# Self-Test: A Nanobody Against a Bacterial DUF5659 Protein

The target is a DUF5659 domain-containing protein from Bacteria.

Target sequence: MEQEDMEKILKSPFSNNDYLVKDIGEAASLLCKSVKFLRLQREGSFYWFVFENRQLCEQISEKYWSGELMVSARVFNDALRTIKDRLFAQK

Starting nanobody, numbered sequentially along the chain: QVKLEESGGGSVQAGGSLRLSCAASGHIGSIYQMGWFRQVPGKEREGVARIRPDDGGTWYADSVRDRFTISQDNAKNTVYLQMNSLKLEDTAIYYCTLLLIPEYGHGSLAPVWGQGTQVTVSS

Backbone model:
Amino acid sequence: MEQEDMEKILKSPFSNNDYLVKDIGEAASLLCKSVKFLRLQREGSFYWFVFENRQLCEQISEKYWSGELMVSARVFNDALRTIKDRLFAQK
Amino acid sequence: QVKLEESGGGSVQAGGSLRLSCAASGHIGSIYQMGWFRQVPGKEREGVARIRPDDGGTWYADSVRDRFTISQDNAKNTVYLQMNSLKLEDTAIYYCTLLLIPEYGHGSLAPVWGQGTQVTVSS
Repeated sequence: MEQEDMEKILKSPFSNNDYLVKDIGEAASLLCKSVKFLRLQREGSFYWFVFENRQLCEQISEKYWSGELMVSARVFNDALRTIKDRLFAQK
Repeated sequence: QVKLEESGGGSVQAGGSLRLSCAASGHIGSIYQMGWFRQVPGKEREGVARIRPDDGGTWYADSVRDRFTISQDNAKNTVYLQMNSLKLEDTAIYYCTLLLIPEYGHGSLAPVWGQGTQVTVSS
């Protein structure tokens, strides 16, 4: 791919305390645990959900992907809706 | 637990060249992206160049295209920035950055920044 056709990299720098998430389920799990959502950040055809508190995000995400994260079903469903609404708003 | 150490900065006359290095140490895991940002005091940081280790894909800011070249040594977790035909406008603090993939993540990214190295271009 030619460099000029690639929008793979963000203009603004990330903080060392940032955590970038692509998966909507993972992003919803972070919202369920009250992690601060900072912004959506574009990279080419994708968006990253940027969250604060990297160490906490890693702990929650490890449990989410291992199937061990315990959350209220209604709270997760509401968080997932919020995540999807944020993504759709980019159109 | 990841540390970045930049080197290679300094003073040079316009038209000259410098090579910046950034070595990562600690528990690094996998690297999604390496890159350089720069900042002139009183202004926002701007992206300069980026490289993806897995496919070698690169990106350059328009202001440095064809003058700067980013490269990597994955065995040493090191990224380089070759800066040729330097201009007064290139004077800035240059920061190395990494986007890391956590070991137990599924594509999520965690950024790391260096402390910066000064590049000064004089006429």

Every structure and every ranking below is computed, based on how a model rates the interface; nothing has been measured in the laboratory.

## Y32F + L109Y + P111Y

Q: The first reference is the starting nanobody. One variant changes Tyr32 in CDR1 to Phe, and Leu109 and Pro111 in CDR3 both to Tyr. How does it rank?

A: It ranks worse, so the reference stays. In the reference, Tyr32 hydrogen-bonds to the target's Glu43 and packs against target Trp48, Leu109 packs on target Leu20 and Trp48, and Pro111 lies over target Phe14 and its neighbors. The variant has no reliable predicted pose, so its new contacts are unknown. Phe32 lacks the hydroxyl needed for the bond to Glu43, which may contribute, but the three substitutions cannot be separated.

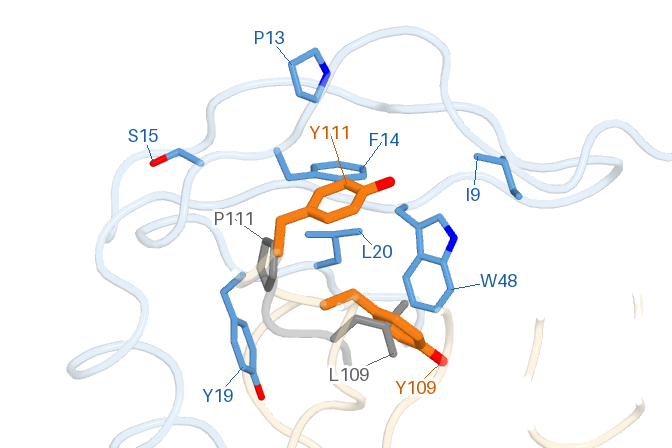
Close-up of L109Y and P111Y laid onto the earlier pose, with the old side chains gray, the new ones orange, and target residues including Phe14, Leu20 and Trp48 blue. Dashes in these pictures mark polar contacts in a single prediction; a bond that most other predictions lack is treated as absent in the text.

## L109F

Q: Leu109 sits in CDR3, against the target. What happens when Phe replaces it, with nothing else changed?

A: The substitution is predicted to be damaging, and the reference is kept. Leu109 packs on target Leu20 and Trp48, and its backbone pairs with that of Leu20. No dependable pose is available for Phe109. Both side chains are hydrophobic, so the likelier problem is size: the bulkier ring may not fit where Leu does.

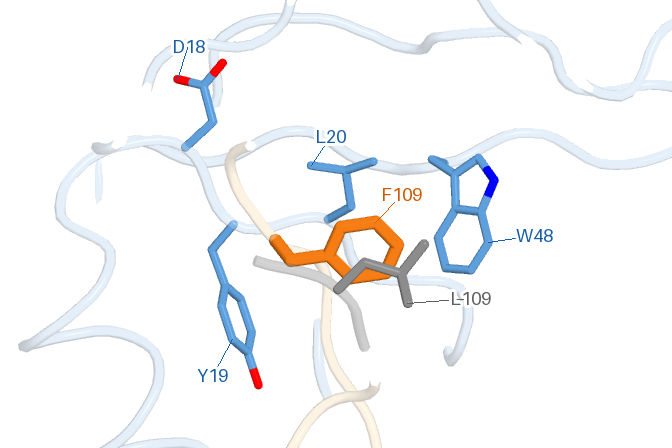
Close-up of L109F laid onto the earlier pose, with target Asp18, Tyr19, Leu20 and Trp48.

## A110P

Q: Next door in CDR3, Ala110 becomes Pro. Is this small change accepted?

A: This variant ranks worse than the reference, which remains unchanged. Ala110 makes a modest contact with target Arg54. The model gives no trustworthy placement for Pro110, so the loss cannot be traced to a particular contact. One possible reason is that proline is rigid and restricts the shapes the loop can adopt.

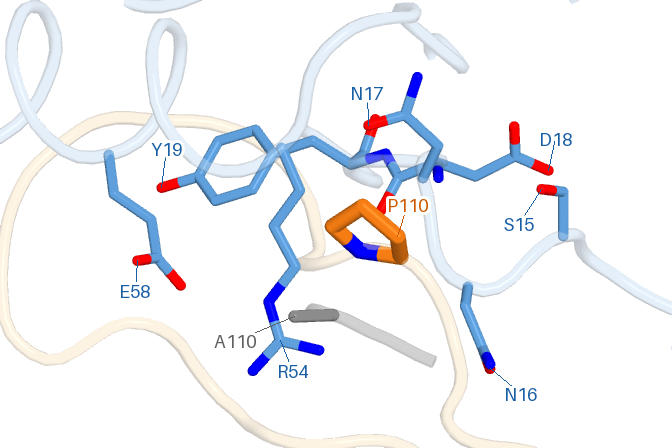
Close-up of A110P laid onto the earlier pose, with target residues including Tyr19, Arg54 and Glu58.

## H106D + G107Y

Q: Two neighbors in CDR3 change together: His106 to Asp and Gly107 to Tyr. What is the effect?

A: The pair is predicted to bind more weakly, and the reference stands. His106 packs on target Trp65, while Gly107 makes only marginal contact with target Trp48. The variant's own contacts cannot be read with confidence. Asp is smaller than His and has no ring to set against Trp65, a plausible cost, though this variant does not show which substitution matters.

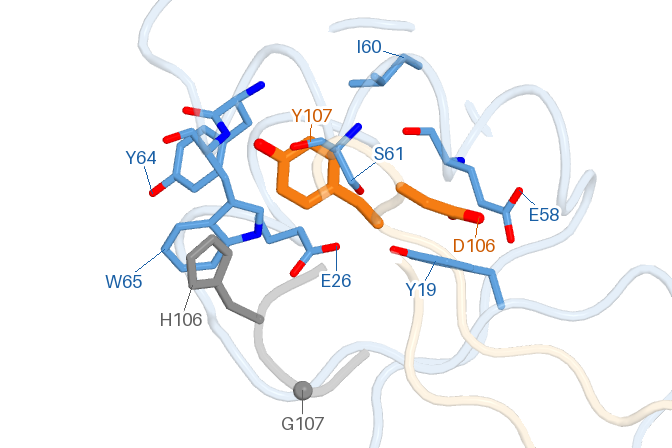
Close-up of H106D and G107Y laid onto the earlier pose, with target residues including Tyr19, Glu26, Glu58 and Trp65.

## G105S + G107Y

Q: Here Gly107 again becomes Tyr, but His106 stays and Gly105, also in CDR3, becomes Ser. How does this pair fare?

A: It ranks better and becomes the new reference, so Ser105 and Tyr107 are carried forward. Gly105 had no steady contact; Ser105 hydrogen-bonds to target Trp65 and packs on it. Tyr107 packs on target Lys22, Asp23 and Trp65, and its backbone pairs with that of Lys22. Ser108 also gains a hydrogen bond to target Tyr19, while His106 gives up its contact with Trp65. The two glycines offered no side chains, so the added contact surface probably helps, but the credit is shared.

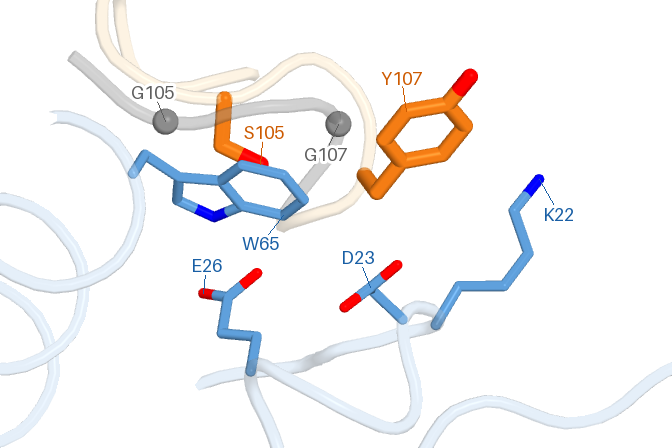
Close-up of G105S and G107Y, with target Lys22, Asp23, Glu26 and Trp65.

## I101V

Q: Ile101, in CDR3, has no steady contact with the target. Does trimming it to Val matter?

A: It is predicted to be strongly damaging: the variant ranks far worse, and the reference holds. The contacts do not explain this. Ile101 touches nothing on the target consistently, and the variant's pose is too uncertain to interpret. The change is only a slightly smaller hydrophobic side chain, so the size of the drop remains a puzzle.

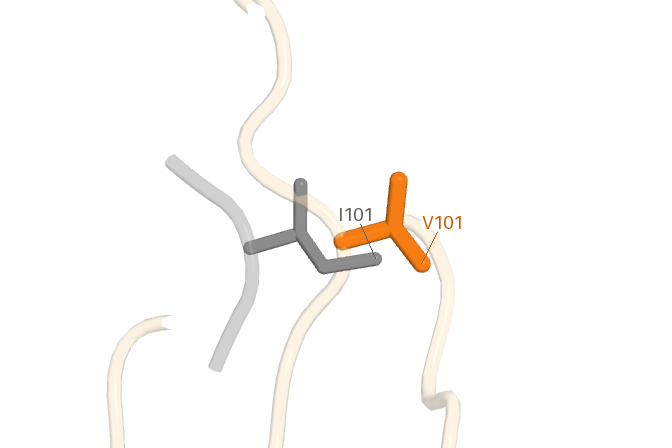
Close-up of I101V, where no target residue is close enough to be drawn.

## L109F + V112S

Q: Phe returns at position 109, now with Val112, near the end of CDR3, changed to Ser. Does the partner alter the picture?

A: The variant ranks far worse, leaving the reference in place. Phe109 keeps the backbone pairing with target Leu20 but packs on target Met6, Ile9 and Trp48 instead of on Leu20. Ser112 gains a hydrogen bond to target Arg54. The whole pose shifts, however, and Tyr32 loses both its hydrogen bond to and its packing on target Glu43. The new contacts apparently do not repay those losses; the share owed to each substitution is unclear.

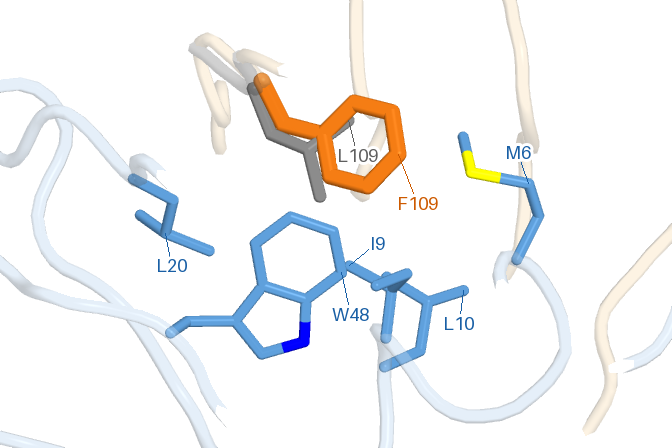
Close-up of L109F, with target Met6, Ile9, Leu10, Leu20 and Trp48.

## Y32E + R52Y + Y104F

Q: Three positions change: Tyr32 in CDR1 to Glu, Arg52 in CDR2 to Tyr, and Tyr104 in CDR3 to Phe. What is the result?

A: Predicted binding is much weaker, and the reference is retained. There, Tyr32 bonds to target Glu43, Arg52 packs on target Lys8, and Tyr104 bonds to target Tyr19 while packing on target Glu58, Ser61 and Glu62. The variant's contacts are not reliably modelled. Glu32 would place a negative charge near the negative Glu43, a likely source of repulsion, but the other two substitutions may also contribute.

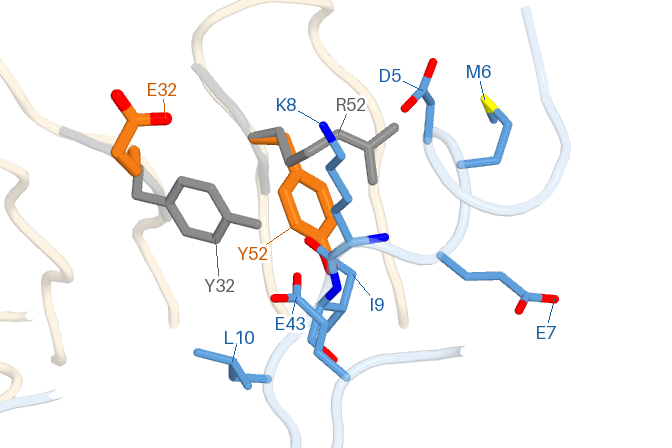
Close-up of Y32E and R52Y laid onto the earlier pose, with target residues including Lys8, Ile9 and Glu43.

## Y32T

Q: Now Tyr32 changes alone, to Thr. Thr keeps a hydroxyl but loses the ring. Is that enough?

A: It is not: the variant ranks far worse, and the reference stays. Tyr32 both hydrogen-bonds to target Glu43 and packs on Glu43 and Trp48. The pose of Thr32 is uncertain, but its side chain is much smaller and not aromatic, so it probably cannot cover the same surface. Because nothing else changes, the drop belongs to this position.

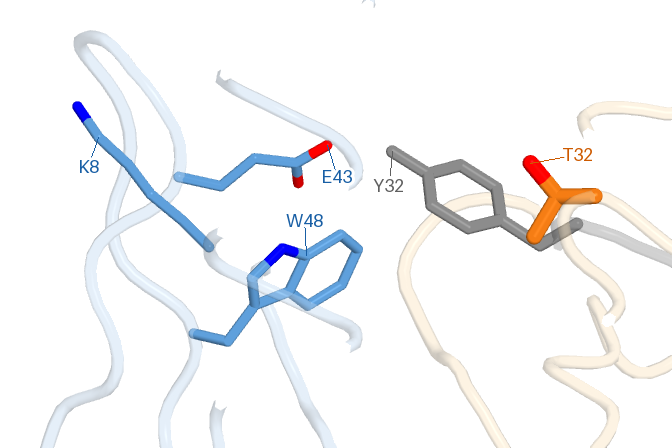
Close-up of Y32T, with target Lys8, Glu43 and Trp48.

## A110V

Q: Ala110 in CDR3 changes again, this time to Val. What does a slightly larger hydrophobic side chain do?

A: It is predicted to be highly advantageous: the variant ranks far better and becomes the reference, with Val110 carried forward. Ala110 packs only on target Arg54; Val110 packs on both Arg54 and Tyr19. Elsewhere, Trp59 loses contact with target Lys11 and Pro111 loses contact with target Leu20. The extra hydrophobic surface against Tyr19 likely outweighs these losses.

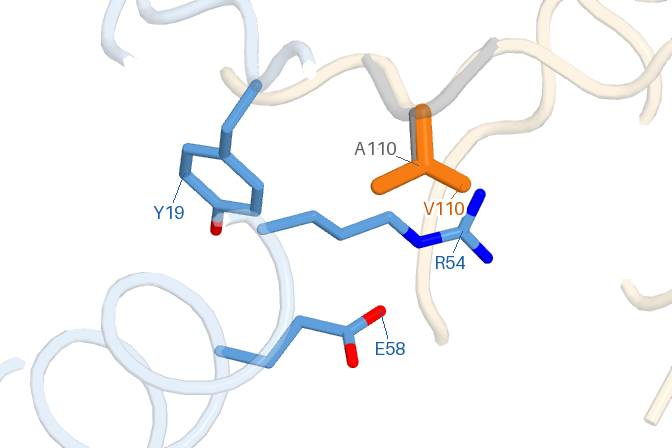
Close-up of A110V, with target Tyr19, Arg54 and Glu58.

## T58I + Y104L + Y107F

Q: Thr58 in CDR2 becomes Ile, while in CDR3 Tyr104 becomes Leu and Tyr107 becomes Phe. How does the trio rank?

A: Lower than the reference, which is kept. Position 58 has no steady target contact before or after, and Phe107 retains Tyr107's contacts with target Lys22, Asp23 and Trp65. Leu104, by contrast, loses the hydrogen bond to target Tyr19 and keeps only the packing on target Glu62. Ser105 also stops packing on Trp65, and Ser108 loses its bond to target Glu26, while Arg52 gains packing on target Lys8. Losing the polar, aromatic Tyr104 is a plausible cause, not an isolated one.

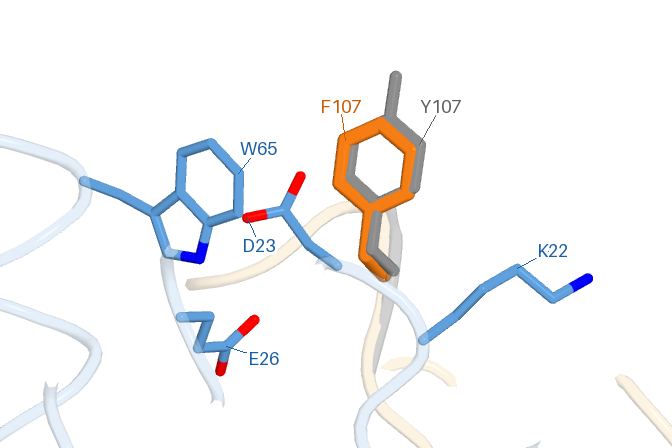
Close-up of Y107F, with target Lys22, Asp23, Glu26 and Trp65.

## L109W + V112I

Q: Leu109 becomes Trp and Val112 becomes Ile, both in CDR3. Can the site take a still larger ring?

A: The variant ranks far worse, so the reference does not change. Leu109 packs on target Leu20 and Trp48; Val112 only grazes target Asn16 and Arg54. Neither new side chain has a reliable pose. Trp is much larger than Leu, and crowding is a reasonable suspicion, though V112I might also play a part.

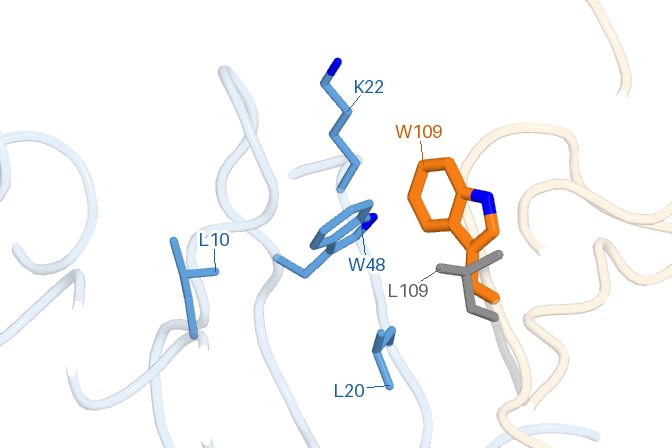
Close-up of L109W, with target Leu10, Leu20, Lys22 and Trp48.

## R52Y + T58K + V110E

Q: In CDR2, Arg52 becomes Tyr and Thr58 becomes Lys; in CDR3, Val110 becomes Glu. Does new charge and polarity help?

A: Taken together, the substitutions are predicted to be severely damaging, and the reference survives. Tyr52 keeps a hydrogen bond to the backbone of target Lys8 and adds one to target Glu43, but no longer packs on target Ile9. Lys58 finds no steady contact. Glu110 forms a salt bridge with target Arg54, yet also lies close to target Glu58. That repulsion between like charges may offset the salt bridge, although the three effects are not separated.

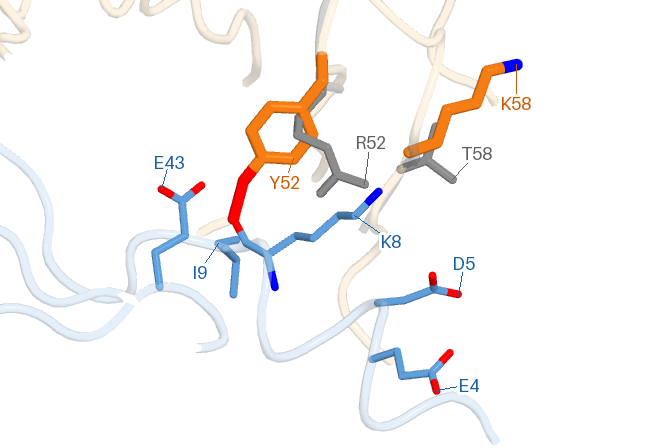
Close-up of R52Y and T58K, with target residues including Lys8, Ile9 and Glu43.

## R50W + S105I

Q: Arg50 in CDR2 becomes Trp, and Ser105 in CDR3 becomes Ile. What do two more hydrophobic side chains bring?

A: A far lower rank; the reference remains. Arg50 loses its hydrogen bond to the backbone of target Lys11, though Trp50 still packs on Ile9 and Lys11. Ser105 bonds to target Glu26 and Trp65; Ile105 instead packs on target Tyr19, Glu58, Ser61 and Glu62, and Tyr104 loses its bond to Tyr19. Neither new side chain can replace the lost hydrogen bonds here, which probably matters, but the blame is shared.

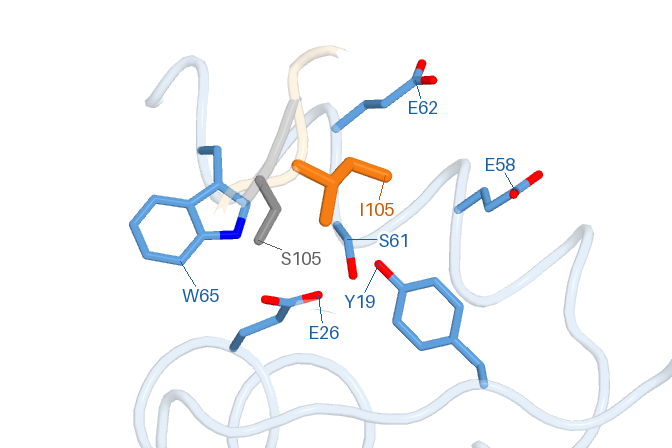
Close-up of S105I, with target residues including Tyr19, Glu26, Glu62 and Trp65.

## W59K + I101V + E103P

Q: Trp59 in CDR2 becomes Lys, while Ile101 and Glu103 in CDR3 become Val and Pro. Where does this variant land?

A: It ranks better and becomes the reference, so all three substitutions are carried forward. Trp59 packs on target Met6; Lys59 packs on target Lys8 and Ile9. Positions 101 and 103 have no steady target contact before or after. Elsewhere, Arg45 packs on target Pro13, Gly47 pairs through its backbone with target Leu10, and Arg50 bonds to the backbone of target Glu7, while Trp113 loses a backbone bond to target Asn16. These gains may underlie the improvement, but no single substitution can claim it. I101V alone ranked far worse in an earlier reference, so its effect may depend on context.

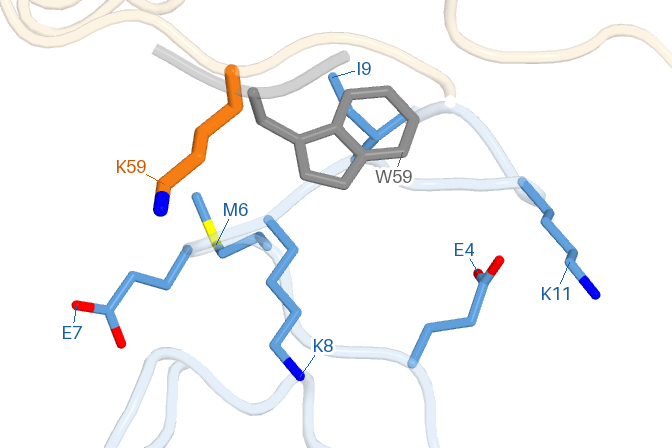
Close-up of W59K, with target residues including Met6, Glu7, Lys8 and Ile9.

## Y32L + Y104W

Q: Tyr32 in CDR1 becomes Leu and Tyr104 in CDR3 becomes Trp. Which contacts survive?

A: The variant ranks far worse, and the reference is unchanged. Trp104 keeps Tyr104's contacts, including the bond to target Tyr19. Leu32 packs on target Met6 and loses the hydrogen bond to target Glu43, which a nonpolar side chain cannot make. Framework contacts with target Leu10 and Pro13 also disappear, while Trp113 regains its bond to Asn16. The contacts point toward position 32, without proving it.

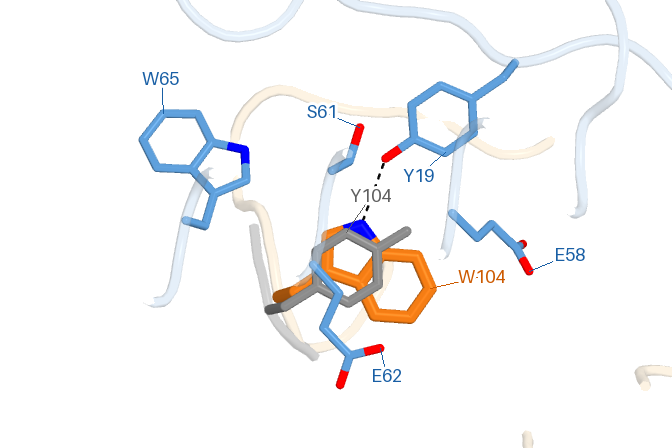
Close-up of Y104W, with target Tyr19, Glu58, Ser61, Glu62 and Trp65.

## Q33Y + Y104N + L109W

Q: Gln33 in CDR1 becomes Tyr, and in CDR3 Tyr104 becomes Asn and Leu109 becomes Trp. How is this combination ranked?

A: Far below the reference, which stays. Gln33 makes only slight contact with target Met6, whereas Tyr104 and Leu109 are both well engaged. No new contact can be read reliably. Asn104 is polar but lacks an aromatic ring, so it probably covers less of the target's Glu58 and Glu62; Trp109 could be equally responsible.

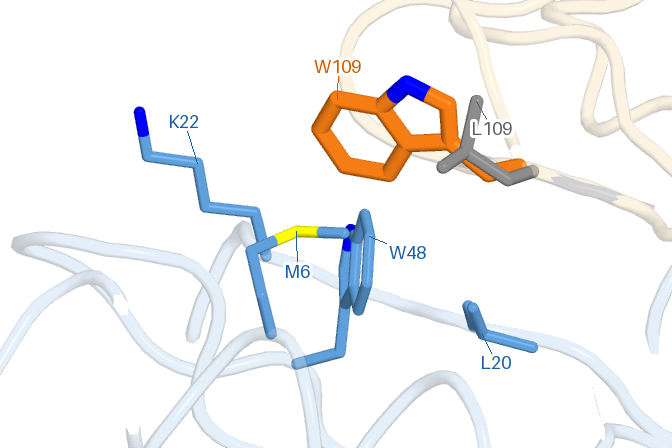
Close-up of L109W, with target Met6, Leu20, Lys22 and Trp48.

## Y32D + S105W

Q: Tyr32 in CDR1 becomes Asp, and Ser105 in CDR3 becomes Trp. What follows?

A: Much weaker predicted binding, with the reference kept. The pose shifts: Asp32 leaves target Glu43 and packs on target Gln3, and framework contacts with Leu10 and Pro13 are lost. Trp105 still packs on target Trp65 and bonds to Tyr19, but no longer to Glu26. Gln33 gains contacts near target Glu4 to Met6. Repulsion between Asp32 and Glu43 would fit the shift, though S105W may share the blame.

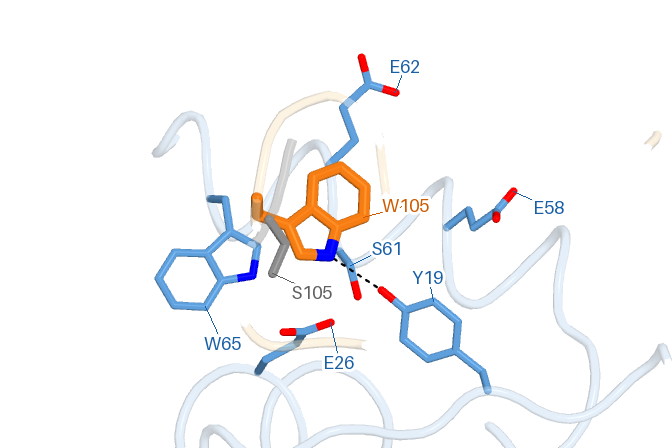
Close-up of S105W, with target residues including Tyr19, Glu26, Glu62 and Trp65.

## The final reference

The best design carries W59K + I101V + E103P + G105S + G107Y + A110V and ranks far better than the starting nanobody.

Final sequence: QVKLEESGGGSVQAGGSLRLSCAASGHIGSIYQMGWFRQVPGKEREGVARIRPDDGGTKYADSVRDRFTISQDNAKNTVYLQMNSLKLEDTAIYYCTLLLVPPYSHYSLVPVWGQGTQVTVSS

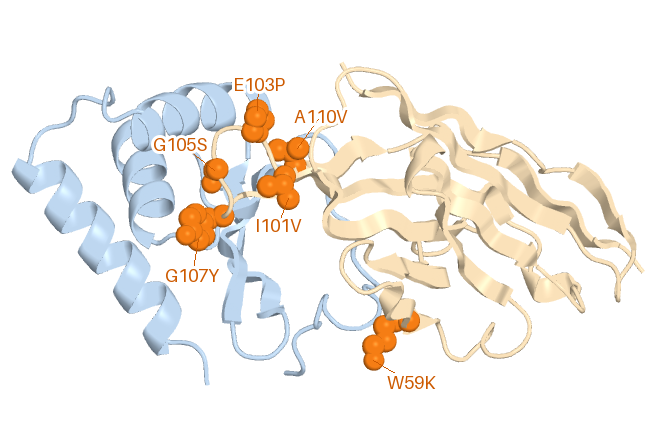
The whole final complex, with the target pale blue, the binder pale orange, and the side chains that differ from the start shown as orange spheres.

## What this target wants from a binder

The predictions favor Tyr at position 32, where an aromatic ring and a hydroxyl both meet target Glu43. Thr alone fails there, and variants with Phe, Leu, Glu or Asp also rank lower, though always alongside other changes.

At 109, they favor Leu against target Leu20 and Trp48. Phe alone ranks worse, and every variant with Tyr or Trp there falls too. At 110, Val is the clearest gain, adding contact with target Tyr19; Pro ranks worse, and Glu appears only in a losing trio.

Ser105 and Tyr107 improve the ranking together, near target Trp65. Larger Ile or Trp at 105 appears only in losing pairs. Tyr104 seems worth keeping for target Tyr19, but no variant tests it alone. Lys59 is supported only as part of a trio.

Avoid adding negative charge near target Glu43 and Glu58, and avoid large rings at 109. Treat position 101 with caution: its effect is not explained by contacts.